Scientist: What is the starting design, and how does it sit?

Colleague: It is a 63-residue minibinder that lays two helices against alkyl hydroperoxide reductase C. All structures and binding changes here are computed predictions, not observations.

Scientist: The target sequence is: MNFVGHEIEDFKVNAYQDGETKEVTKADVLGKWSIFFFYPADFSFVCPTELEALQDEYENFKQADAEIYSVSEDTEFVHKAWAEASEKIGKIKYHMLADPAGKLARMFDVLDEDAGQAYRGVFIVDPDGKIQSYTINNMGIGRSAAEILRTLQAAQFVREHGDRVCPANWKPGQDSIKPSLDLVGKL

The starting binder is: GLSDDDIEDERFALRNALRRLPEIIEEARDRNLDDEDFRQFSAEFRGEFITVAIIAYDLAKNR

Where do they meet?

Colleague: On the binder's first helix, Asp9, Phe12 and Ala13 cover the target's Pro100 and Ala101, and Asp9 forms a salt bridge with target Lys103. The second helix runs along target Phe43, Thr75, Phe77, Val78 and Ala85, with binder Glu48 near the similarly charged target Asp74. This design is our initial reference, the one each variant is built from and compared with until another replaces it.

Scientist: What happens with D9L, F12E and E44R together?

Colleague: The variant ranks worse, and no reliable pose emerges. It removes the charge paired with target Lys103, replaces a ring on Ala101 with an acid, and reverses the charge beside Phe43. Any of these could be responsible.

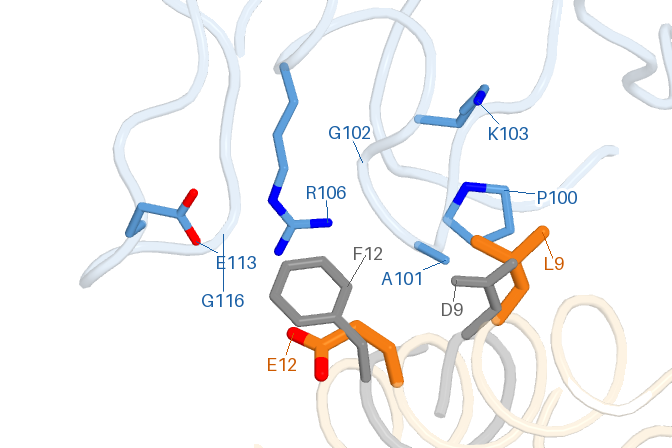
F12E and D9L near target Ala101 and Lys103, with old side chains gray, new ones orange and target residues blue. Each close-up shows one of several predicted models, with close polar atoms joined by dashes; a bond that most other predictions lack is treated as absent in the text.

Scientist: And A13T alone?

Colleague: That is predicted to be harmful. Binder Ala13 rests against target Pro100, and with threonine the binder's placement becomes uncertain. I infer that there is little room for a branched side chain.

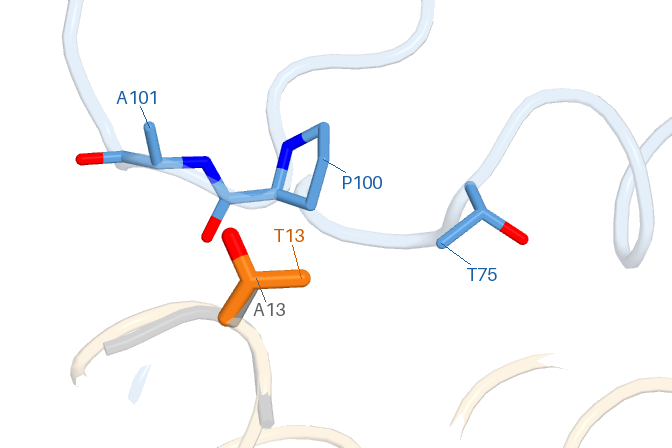
A13T with target Thr75, Pro100 and Ala101.

Scientist: What about E48Y, on the second helix?

Colleague: The modelled interface improves greatly, and this becomes the reference. Tyrosine keeps the packing on target Val78 and hydrogen-bonds to Asp74, so a likely repulsion gives way to an attraction. Elsewhere, binder Arg15 gains a hydrogen bond to the target's Glu113 backbone, while binder Arg46 loses its salt bridge to target Glu84.

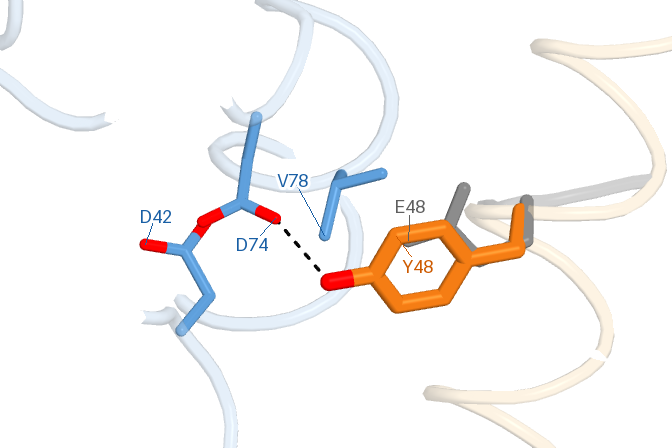
E48Y with target Asp42, Asp74 and Val78.

Scientist: How do F12L, R19E and E44K fare?

Colleague: They rank far worse, with no dependable pose. In the reference, binder Phe12 lies on target Ala101 and Leu111, Arg19 bonds to the backbone of target Asp114 and Ala115, and Glu44 touches target Phe43. Glutamate cannot donate arginine's hydrogen bonds, though the edits' effects cannot be separated.

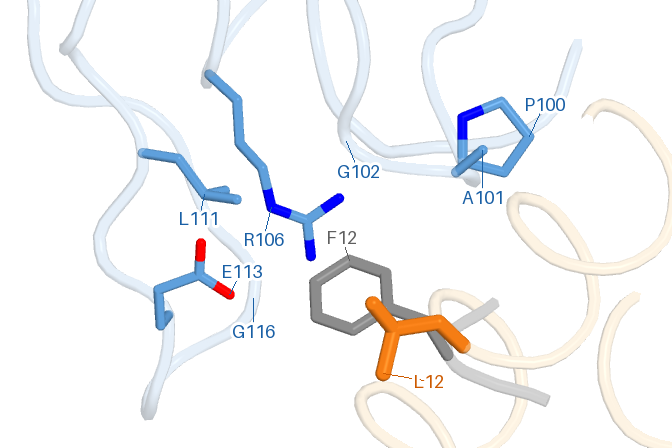
F12L, laid onto the earlier design's pose, near target Ala101 and Leu111.

Scientist: Suppose we combine N16Q, I24Q and T51S.

Colleague: That is expected to hurt badly, and the pose is unresolved. Binder Asn16 only grazes target Ala115 and Gly116, Ile24 has no lasting contact, and serine retains the hydroxyl that Thr51 offers target Thr75. These contacts do not explain so large a loss.

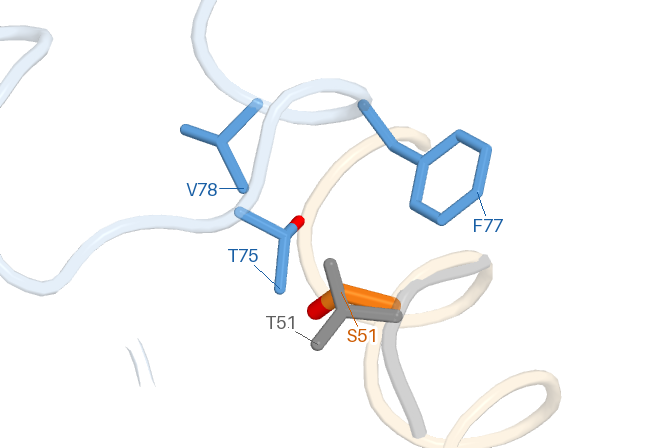
T51S, laid onto the earlier design's pose, with target Thr75, Phe77 and Val78.

Scientist: What of F12H, A43Y and Y48F?

Colleague: The modelled interface deteriorates sharply, leaving no trustworthy placement. Histidine brings polarity to target Ala101 and Leu111, tyrosine adds bulk against target Phe43, and phenylalanine lacks the hydroxyl that bonds to target Asp74. Each is a plausible cause.

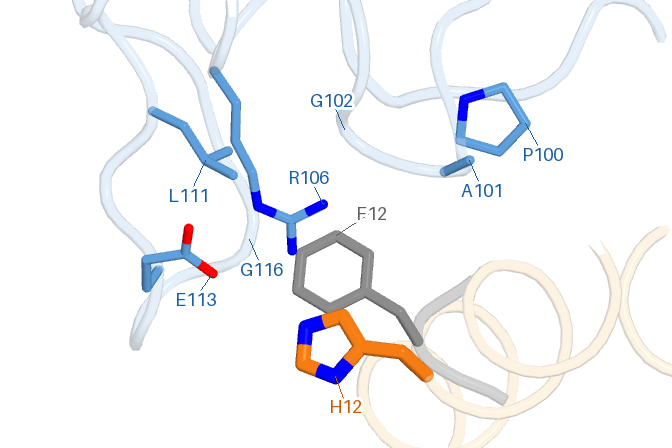
F12H, laid onto the earlier design's pose, near target Ala101 and Leu111.

Scientist: And E23I, R46K and A53M?

Colleague: Together they are predicted to be harmless, but no help, so the reference stays. None of these binder positions holds a steady target contact before or after, which probably explains the tolerance.

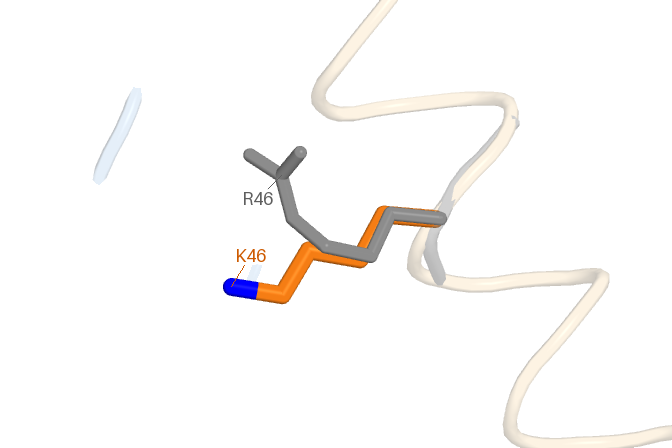
R46K, with no target residue close enough to be drawn.

Scientist: What do A17Q, E44L and T51S do?

Colleague: This variant ranks far better and becomes the reference. Binder Ala17 made no stable contact, whereas glutamine reaches the target's Glu73 backbone with a hydrogen bond and packs on Thr75. Binder Glu44 touched only target Phe43, but leucine nestles among Asp42, Phe43, Val78 and Trp82, a mostly hydrophobic patch that should suit it better than an acid. Binder Ser51 preserves threonine's hydrogen bond and packing with target Thr75.

The wider fit shifts too. Binder Asn16 now bonds to the target's Pro100 backbone and Arg20 packs on target Ala41, while some second-helix contacts go, including binder Ile50 on target Phe77. No single edit can claim the gain.

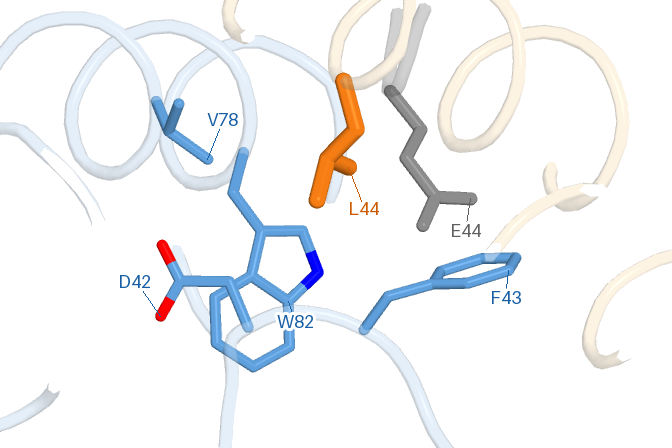
E44L with target Asp42, Phe43, Val78 and Trp82.

Scientist: What if we shorten that glutamine, with Q17N?

Colleague: The edit is expected to hurt. Asparagine loses the bond to the target's Glu73 backbone and merely brushes Thr75, Val78 and Pro100. Binder Asn16, Arg20 and Glu23 lose contacts as well. The amide apparently needs glutamine's reach.

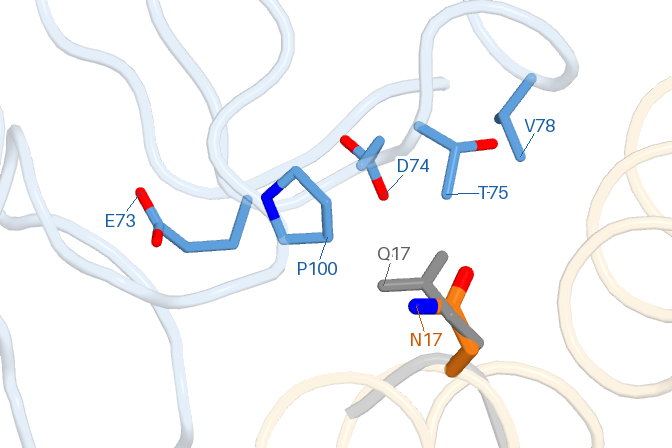
Q17N with target Glu73, Thr75, Val78 and Pro100.

Scientist: How about F12Y, I24Q and I54T?

Colleague: They are predicted to be very harmful. Binder Phe12 now spans target Ala101, Gly102, Arg106 and Leu111, but tyrosine keeps only Ala101. Binder Ile24 packs on target Phe43 in this reference, and glutamine hardly meets it. Binder Thr54 still contacts target Phe77, as isoleucine did. All three edits add polarity, so weaker hydrophobic packing may be the cost.

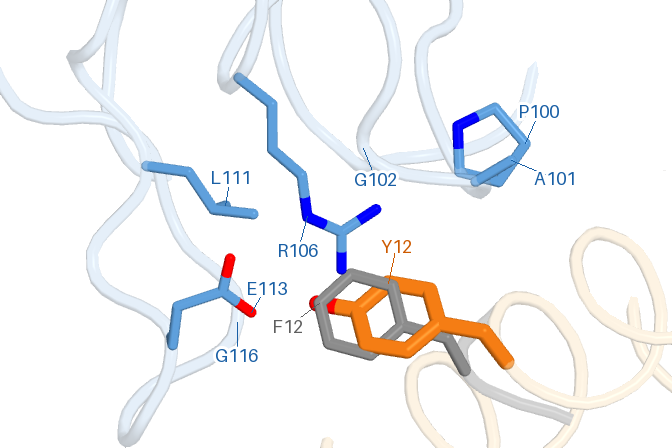
F12Y near target Ala101, Gly102, Arg106 and Leu111.

Scientist: And the combination of A13E, I24L and F41H?

Colleague: It ranks much worse, without a credible pose. Binder Ala13 sat on target Pro100, while Ile24 and, faintly, Phe41 met target Phe43. Glutamate could crowd Pro100, as I suspect threonine does, but the other edits may contribute.

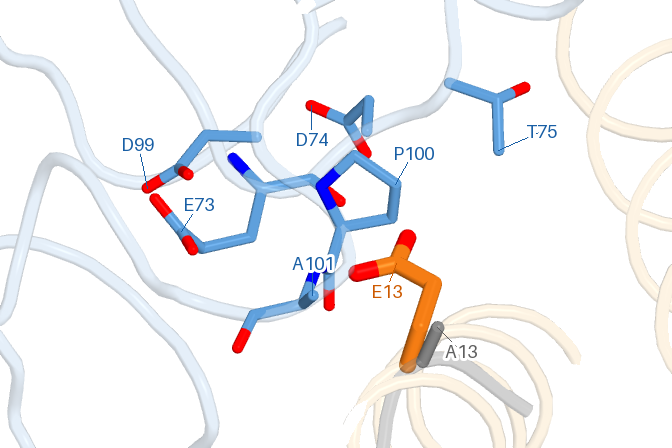
A13E, laid onto the earlier design's pose, near target Asp99, Pro100 and Ala101.

Scientist: What does Q40V do?

Colleague: It ranks about the same and is not carried forward. Valine keeps glutamine's packing on target Phe43, Ala85 and Ser86 but gives up the hydrogen bond to Trp82, which therefore seems dispensable. Binder Phe41 gains packing on target Phe43, while binder Glu27 and Ala28 lose contacts on that same target loop.

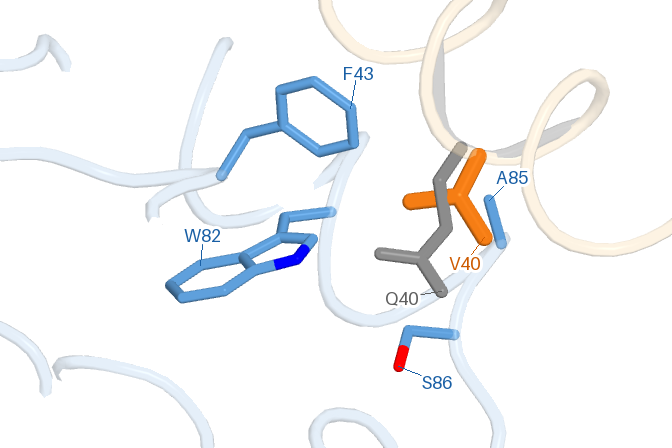
Q40V with target Phe43, Trp82, Ala85 and Ser86.

Scientist: What follows from D9E, Q17Y and Q40Y?

Colleague: The modelled interface deteriorates severely. Binder Glu9 stays on target Ala101 but loses the Lys103 salt bridge, despite keeping the charge. Binder Tyr17 bonds to the target's backbone at Thr75 instead of Glu73. Binder Tyr40 still bonds to target Trp82 but leaves Ala85 and Ser86. Binder Asn16 and Arg20 also lose contacts, so the larger side chains may displace the first helix.

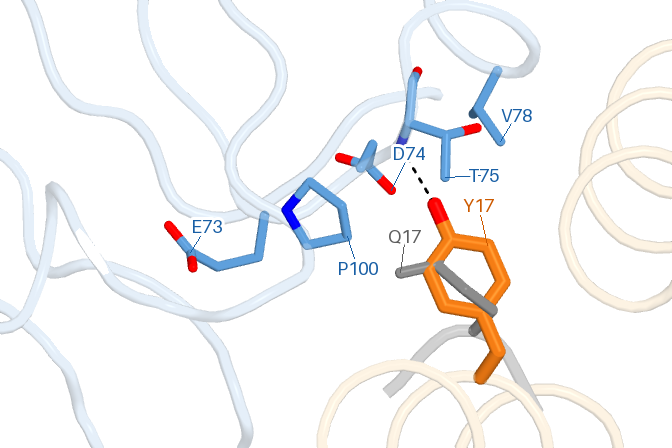
Q17Y with target Glu73, Thr75 and Val78.

Scientist: And N32R, in the binder's loop?

Colleague: It is predicted to be harmless, and the reference is unchanged. Neither side chain engages the target steadily. A close approach between binder Glu36 and target Glu87, both negative, disappears without evident benefit.

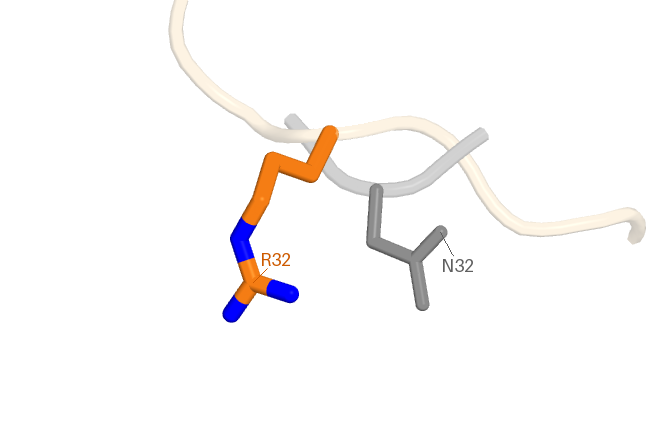
N32R, with no target residue near enough to be drawn.

Scientist: What about I24Q by itself?

Colleague: It ranks far worse. Isoleucine's packing on target Phe43 dwindles to a glancing touch. Binder Asn16, Arg20 and Glu23 lose contacts, and those regained on the second helix do not compensate. A hydrophobic side chain here seems to help seat the first helix. This edit may also have contributed to the earlier losses that included it, although Ile24 had no steady contact in the first of those.

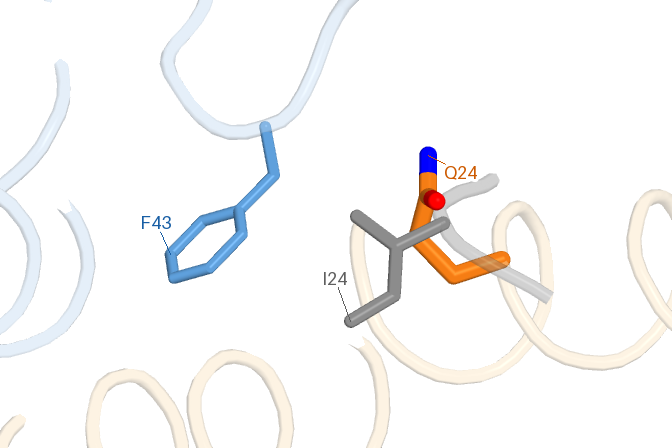
I24Q with target Phe43.

Scientist: Which design is best overall?

Colleague: The one carrying A17Q, E44L, E48Y and T51S. It ranks far better than the start, and its interface is confidently predicted. Its sequence is: GLSDDDIEDERFALRNQLRRLPEIIEEARDRNLDDEDFRQFSALFRGYFISVAIIAYDLAKNR

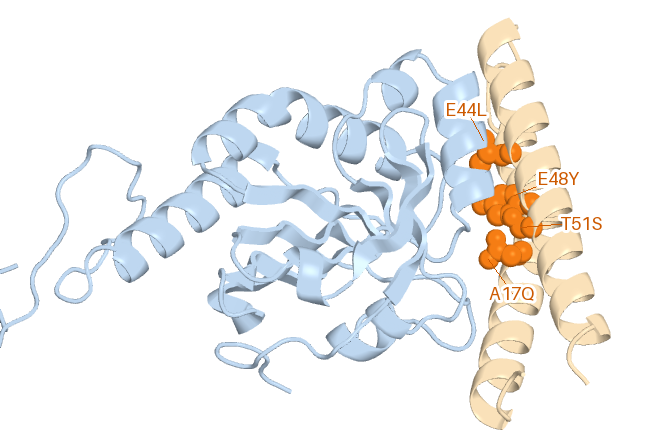
The final complex, with the target pale blue, the binder pale orange and side chains that differ from the start as orange spheres.

Scientist: So what does this target want from a binder?

Colleague: The predictions favor hydrophobic packing around target Phe43, from binder Ile24 and probably Leu44, with polar groups placed to reach specific partners. Single edits support tyrosine over glutamate at binder position 48, facing target Asp74, glutamine over asparagine at 17, facing the Glu73 backbone, and a small alanine at 13, against Pro100. Evidence from combined edits more tentatively supports keeping binder Phe12 on target Ala101 and Leu111, and Asp9 beside Lys103. Serine and threonine at binder position 51 both bond to target Thr75, position 40 accepts glutamine or valine, and the edits at 32, 46 and 53 appear to matter little. The predictions argue against an acid facing Asp74, extra bulk against Pro100, a shortened amide at binder position 17 and a polar replacement for binder Ile24.